# Editing a nanobody against 8-oxo-dGTP diphosphatase

Our target is 8-oxo-dGTP diphosphatase from Cytophagales.

Target sequence: MLEVTCAVIIQNGQLLAAQRKENDRHPLKWELPGGKVEAGESYAECVQRELKEELDIQVVVVSQLNHSIHSYPDLTLKLIPLQCEIVGGTPKALIHKTICWIKMKEIWSLDWAEADIPILKSYVELQA

Starting nanobody, numbered sequentially along the chain: QVQLQESGGGLVQPGGSLRLSCAASGDISSIARLGWYRQSPGKQRELVATIYILGDTRHVYSVKGRFTISRENAKNAWYLQMNSLKPEDTGVYYCHAKIGRIDESWGQGTQVTVSS

The predicted pose of the binder on its target:
């Protein structure tokens, strides 16, 4: 089972979302930014490292949210969402086609990666 | 689907030098992490060096000061300059790219043998 962290970052009622590039394996899908947990890393260390690498931001982890498990034919993904706050920098699309801040009411207008959908549904329910 | 191909391996005497090259089939300018790994017979594949999108590098302690990773985005390539080679550096060297949140690519490997 592959462990991958991702970040839920909210500012002014808007979620930070990132769009994959055209030449990615699942092109143009939207995702919560993050990456694979490496040996010896905590989930918090992983998401902080990944956000620095991908967006050039520094974050602190506020809480861990419920994970999702998604099965692909060749691997099983455990996607671990962490609620984060930006404490340094402004997000830059270093590896993504684009990034955007989207209102929570409008998030379903984006074509999300399948693994992210249960996380977003669960998060929306917690806000209700 | 970025494909990677290593070159530059071979047989070299202790104290010698080699330069490994990794050629990518596509644009590497937006890849967050590019790296080199090695595997000695009977051992697990281990990290040797990493170069990040903003230019920072990391080298494992055993090669620090002797090996240098670099990237050349315009040529879709990155390199490992290996100096002062020792017999313990012998192994199959693999280039690696971490493309996205879960996607990665590996090369096929190139043999480096350090022997008198």
């Amino acid at each position: 089972m592959l462990e991958v962290t991702c970040a839920v970052i909210i500012q002014n009622g808007q979620l930070l979302a990132a769009q994959r590039k055209e030449n990615d394996r699942h092109p143009l899908k939207w995702e919560l930014p993050g990456g694979k947990v490496e040996a010896g890393e905590s989930y918090a260390e992983c998401v902080q490292r990944e956000l620095k690498e991908e967006l050039d931001i520094q974050v602190v982890v506020v809480s861990q949210l419920n994970h999702s498990i998604h099965s692909y034919p060749d691997l099983t993904l455990k996607l671990i969402p962490l609620q984060c706050e930006i404490v340094g920098g402004t997000p830059k699309a270093l590896i993504h086609k684009t990034i955007c801040w989207i209102k929570m009411k409008e998030i379903w207008s984006l074509d999300w990666a399948e693994a992210d959908i249960p996380i977003l549904k669960s998060y929306v329910e917690l806000q209700a | 689907q970025v494909q990677l191909q290593e070159s530059g391996g071979g047989l070299v005497q202790p104290g010698g030098s080699l330069r490994l090259s990794c050629a990518a089939s596509g644009d590497i300018s937006s890849i967050a992490r590019l790296g080199w790994y090695r595997q000695s017979p009977g051992k697990q594949r281990e990290l040797v060096a990493t170069i990040y999108i903003l230019g920072d590098t990391r080298h494992v302690y055993s090669v620090k000061g002797r090996f240098t990773i670099s990237r050349e985005n315009a040529k879709n390539a990155w390199y490992l300059q290996m100096n002062s080679l020792k017999p313990e550096d012998t192994g199959v060297y693999y280039c690696h790219a971490k493309i996205g949140r879960i996607d990665e690519s590996w090369g096929q490997g190139t043999q480096v043998t350090v022997s008198s």

Every structure and outcome here comes from a prediction model, and no binding has been measured.

## Trial 1: I31Y, A32Y, I53V

Against the target, the I31Y, A32Y, I53V variant is predicted to perform far worse than the starting design, our current lead. In the lead's CDR1, I31 and A32 only graze target I95, while I53 in CDR2 rests against target L94. The variant cannot be placed reliably. Two tyrosines may crowd this spot, but we cannot separate the edits.

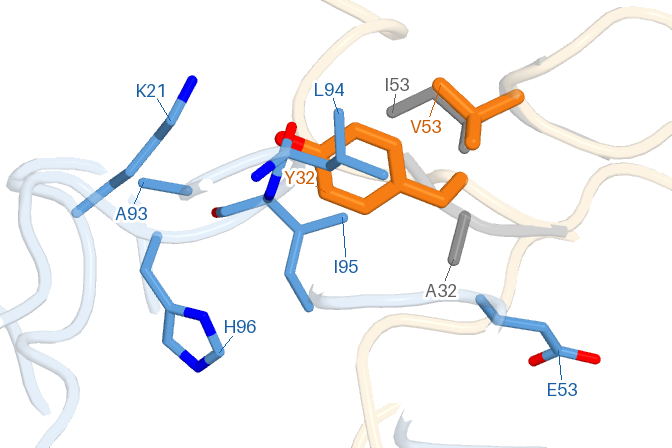
A32Y and I53V, laid onto the earlier pose near target E53, L94 and I95, with old side chains gray, new ones orange and target residues blue. The close-ups each come from a single predicted structure, whose polar contacts are dashed; some don't hold up in repeat predictions, and the text doesn't count them.

## Trial 2: Y52K, R101E, E104Q

Between the current lead and the Y52K, R101E, E104Q variant, the better predicted binder is the lead, by far. Look at the lead's R101, in CDR3: it lies against target V4, G34 and L79 and forms salt bridges with target E31 and D116. A glutamate would face those acids with their own charge. That is a plausible cause, though binder Y52 and E104 change too, and the variant has no trustworthy pose to inspect.

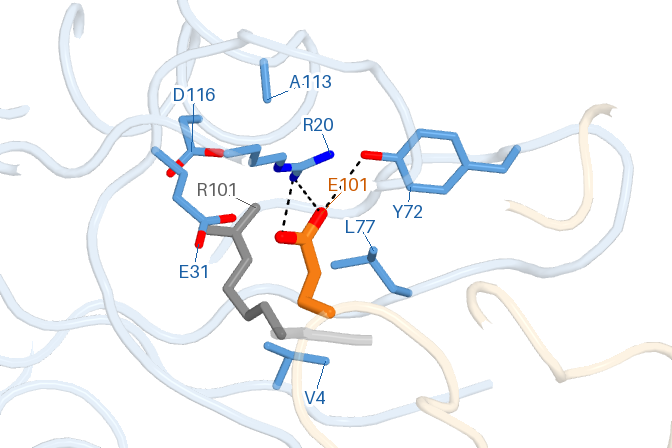
R101E among target V4, R20, E31 and D116.

## Trial 3: S30A, R101Q

With S30A and R101Q present, the binder's hold is predicted to loosen. Binder A30 still touches target K21 but loses serine's hydrogen bond. Binder Q101 hydrogen-bonds to target E31 and the nearby backbone, yet being neutral, it gives up arginine's salt bridges. Either loss could matter.

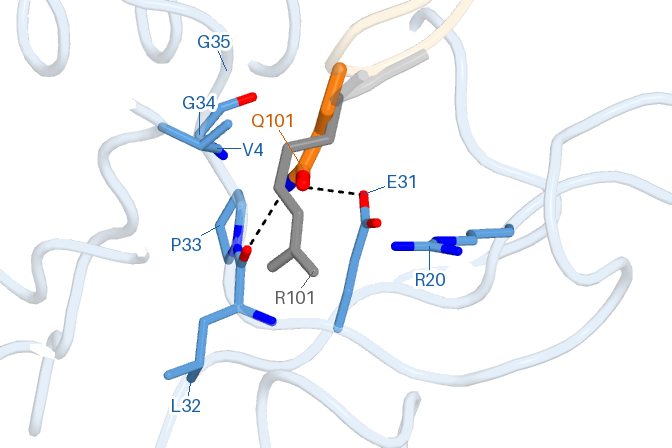
R101Q beside target R20, E31, L32 and G34.

## Trial 4: L54F, I102S, D103W

Bearing L54F, I102S and D103W, the binder is expected to bind far less strongly. In the lead, L54 sits against target D56 and L94, I102 against target L2 and V4, and D103 pairs with target R25. The edits enlarge the first side chain, make the second small and polar, and strip the third of its charge. No dependable pose emerges to tell us which hurts most.

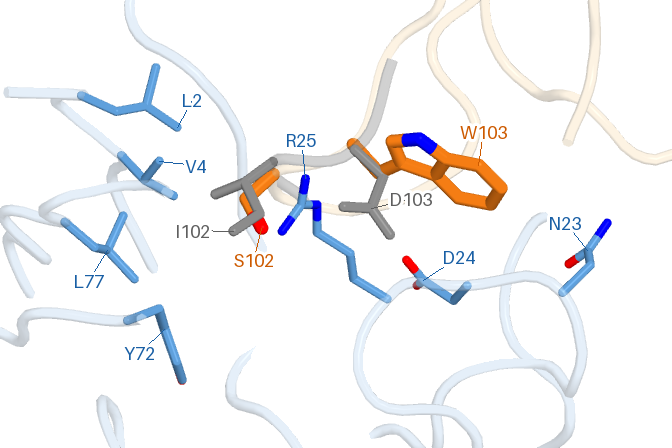
I102S and D103W near target L2, V4 and R25.

## Trial 5: S30M, I31W, I53Y

When S30M, I31W and I53Y enter the current lead, predicted binding declines. All three add bulk near target K21, L94 and I95, and methionine cannot supply serine's hydrogen bond. Crowding is only a guess, since the variant's position is uncertain.

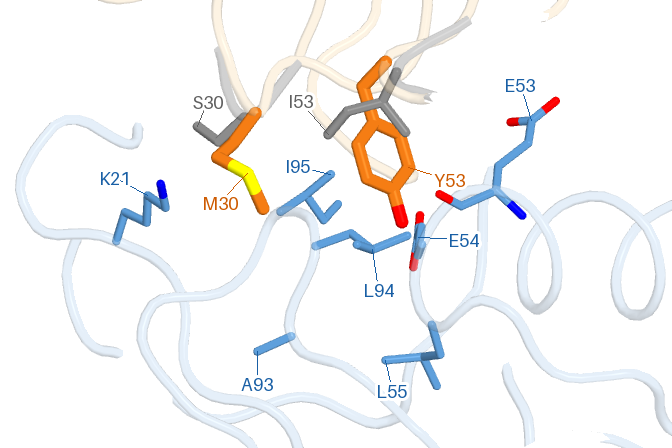
S30M and I53Y, laid onto the earlier pose near target K21, L94 and I95.

## Trial 6: R101L

The R101L variant is predicted to perform far worse than the current lead. Here we have a single edit, and it leaves the model unable to settle on a pose. Leucine could offer a greasy surface to target V4 and L79, but nothing to target E31 and D116. We can infer that this pocket needs arginine's reach and polar, charged tip.

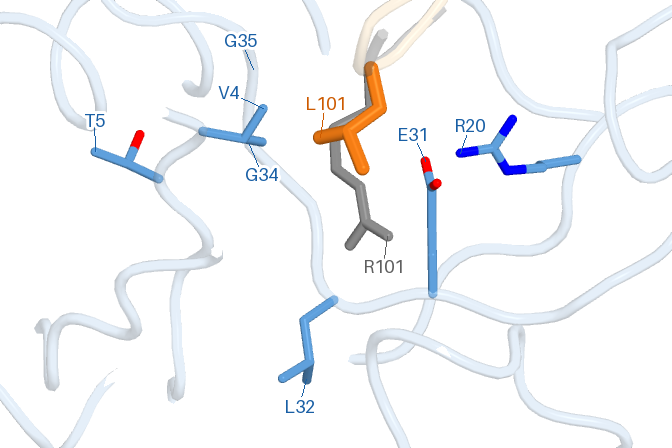
R101L among target V4, R20, E31 and G34.

## Trial 7: S30M, A32L, R101H

Of the current lead and the S30M, A32L, R101H variant, the lead is the better predicted binder. Histidine is shorter than arginine and mostly neutral, so it probably cannot replace the bridges to target E31 and D116. The CDR1 edits may contribute too, and the pose is too doubtful to say.

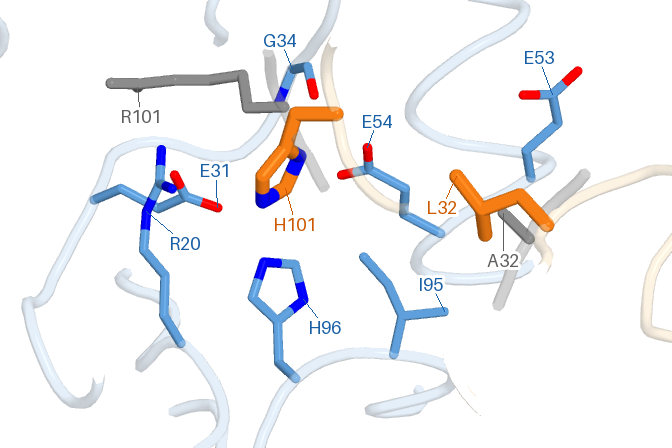
R101H and A32L with target R20, E31, E53, E54 and I95.

## Trial 8: Y52L

Provided Y52L is present, the binder's hold is predicted to tighten. Leucine leans on target E53 just as tyrosine does, so the ring seems dispensable. Elsewhere, binder K98 settles against target E50, and binder S30 eases away from target K21. These small shifts do not clearly explain the gain. Y52L is carried forward.

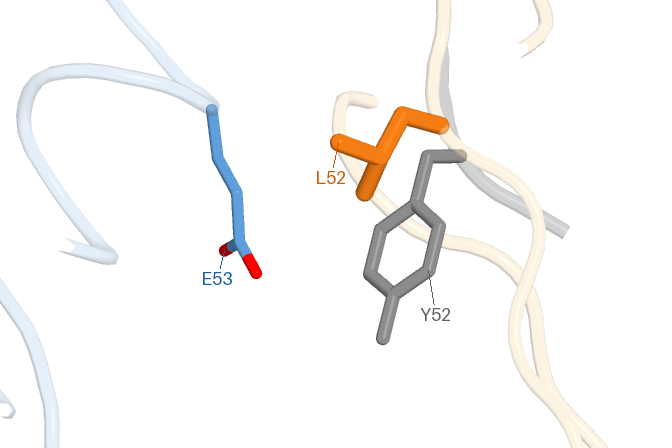
Y52L next to target E53.

## Trial 9: A32K, L54N, K98R

Bearing A32K, L54N and K98R, the binder is predicted to bind less strongly than the current lead. Watch the charges trade places. The lead's K98 bridges to target E50, E53 and E54. In the variant, K32 pairs with target E50 and E54, while R98 turns toward target E38, close to the like-charged target K36. Meanwhile binder N54 loses leucine's contact with target L94, which may be the cost.

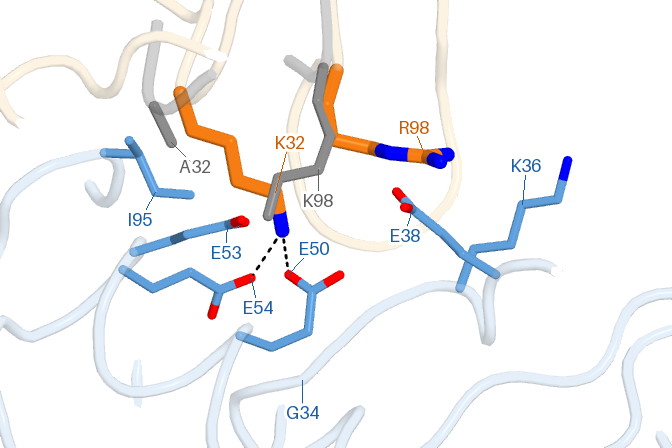
K98R and A32K near target K36, E38, E50, E53 and E54.

## Trial 10: A32K, L52Q, K98R

When A32K, L52Q and K98R are introduced, predicted binding improves. Binder K32 again bridges to target E50 and E54, a natural job for lysine. Binder Q52 stays against target E53, and R98 lies near target K36. In CDR1, D27 and the S29 backbone gain hydrogen bonds to target N23 and K21, respectively, while S30 loses its own.

Compared with trial 9, we keep binder L54 and add Q52, and either could account for the difference. All three edits join the current lead.

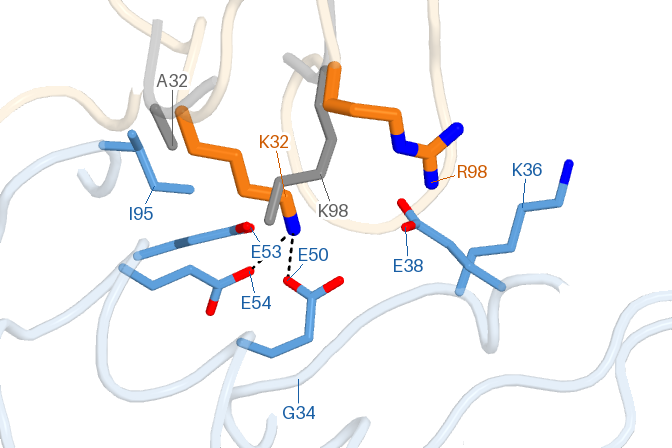
K98R and A32K with target G34, K36, E38, E50 and E54.

## Trial 11: I31V, L54N

Against the target, the I31V, L54N variant is predicted to do far worse than the current lead. Neither new side chain keeps steady contact, so the binder's touch on target I95 goes, along with leucine's contacts with target D56 and L94. The new hydrogen bonds from binder D27 and S29 also disappear, suggesting that CDR1 shifts.

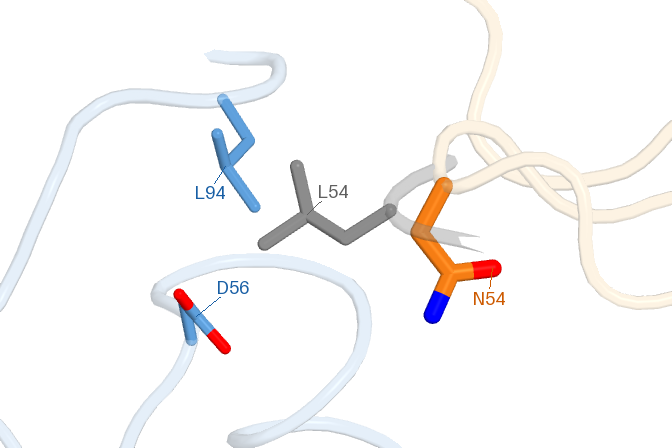
L54N near target D56 and L94.

## Trial 12: I31V

Between the current lead and the I31V variant, the lead is by far the better predicted binder. Removing one methyl group is enough, although binder I31 only brushes target I95. Again binder D27 and S29 let go of target N23 and K21. Position 31 may therefore help shape the loop, at least among its present neighbours.

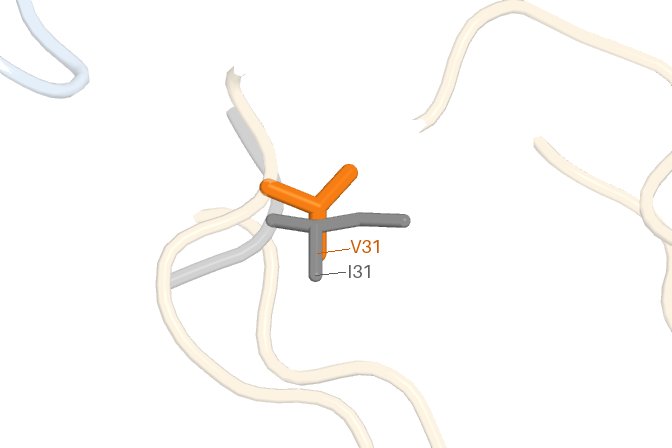
I31V, with no target residue close enough to be drawn.

## Trial 13: I31V, L34V

With I31V and L34V together, the binder's hold is predicted to tighten. Binder V31 now skims target I95, the CDR1 hydrogen bonds survive, and position 34 has no lasting target contact before or after. Set beside trial 12, this shows L34V rescuing I31V, though we never see L34V alone. Direct contacts do not explain it; perhaps the two valines fit together better inside the binder. Both are carried forward.

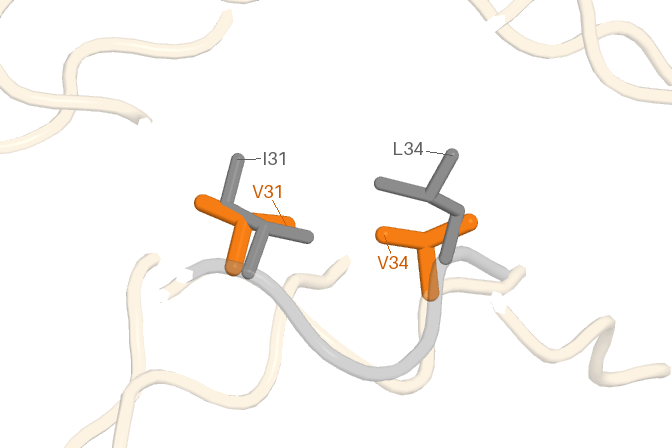
I31V and L34V, with no target residue near enough to be shown.

## Trial 14: L54N

Bearing L54N alone, the binder is expected to bind less strongly than the current lead. Its leucine nestles against target D56 and L94, whereas asparagine only grazes target K52 and D56. New hydrogen bonds from binder S29 and S30 do not make up for it. The likely lesson is that target L94 needs a nonpolar partner.

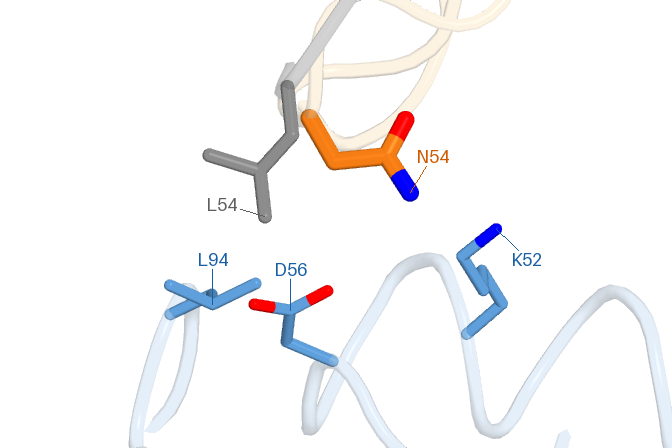
L54N beside target K52, D56 and L94.

## Trial 15: K32Y, D103W

When K32Y and D103W go into the current lead, predicted binding declines sharply. Binder Y32 hydrogen-bonds to target E50 and touches target E53, E54 and I95, while W103 lies against target R25 and L75. That sounds generous, but both positions surrender their salt bridges. Aromatic contact seems a poor trade for paired charges, though we cannot divide the loss between the edits.

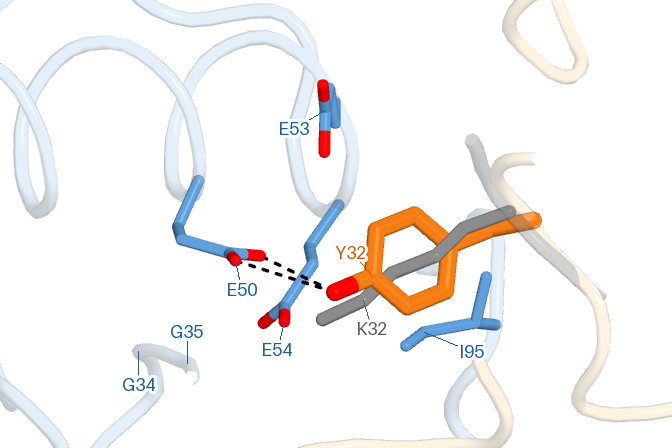
K32Y near target E50, E53, E54 and I95.

## Trial 16: D27Y, S30I

The D27Y, S30I variant is predicted to perform far worse than the current lead. Binder Y27 still touches target N23 but lacks aspartate's hydrogen bond. Binder I30 loses serine's bond to target D24 and merely brushes target K21 and L94. This polar target loop appears to suit small hydrogen-bonding partners, so far as a paired edit can tell us.

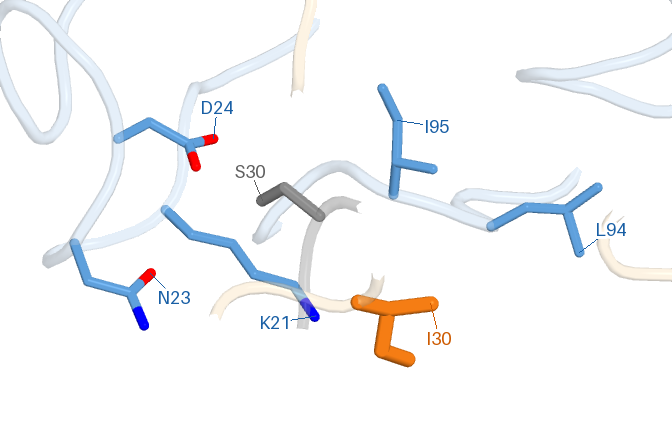
S30I near target K21, N23, D24 and L94.

## What this target wants

The best design is the lead from trial 13, carrying I31V, A32K, L34V, Y52Q and K98R. It is predicted to bind far better than the start, with a confidently modelled interface.

Final sequence: QVQLQESGGGLVQPGGSLRLSCAASGDISSVKRVGWYRQSPGKQRELVATIQILGDTRHVYSVKGRFTISRENAKNAWYLQMNSLKPEDTGVYYCHARIGRIDESWGQGTQVTVSS

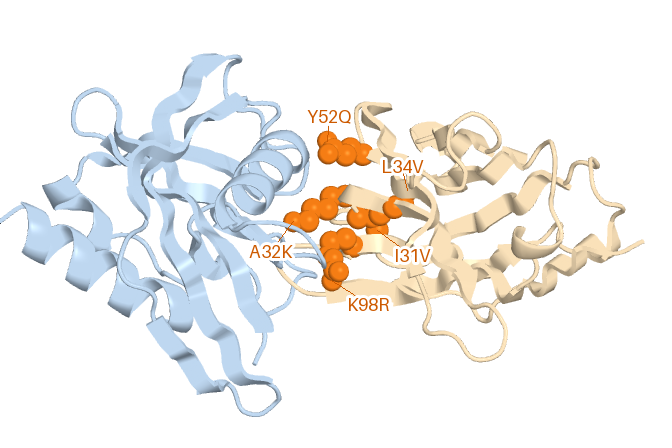
The whole final complex, with the target pale blue, the binder pale orange and side chains that differ from the start as orange spheres.

The predictions favor positive charge facing the target's acids. Binder R101 reaches target E31 and D116, and every variant replacing it falls behind. Binder K32, R33 and R98 together serve target E38, E50, E53 and E54, though their separate contributions are untested.

Around that core, they favor leucine at binder 54 for target L94, and the leading design keeps nonpolar I102 against target L2 and L75, with acidic D103 for target R25. Small polar residues at binder 27, 29 and 30 suit target K21, N23 and D24. Binder 52 needs no ring to meet target E53: leucine and glutamine both serve.

Finally, the predictions favor avoiding bulky aromatics in CDR1, asparagine at binder 54, and valine at binder 31 unless valine at 34 comes with it.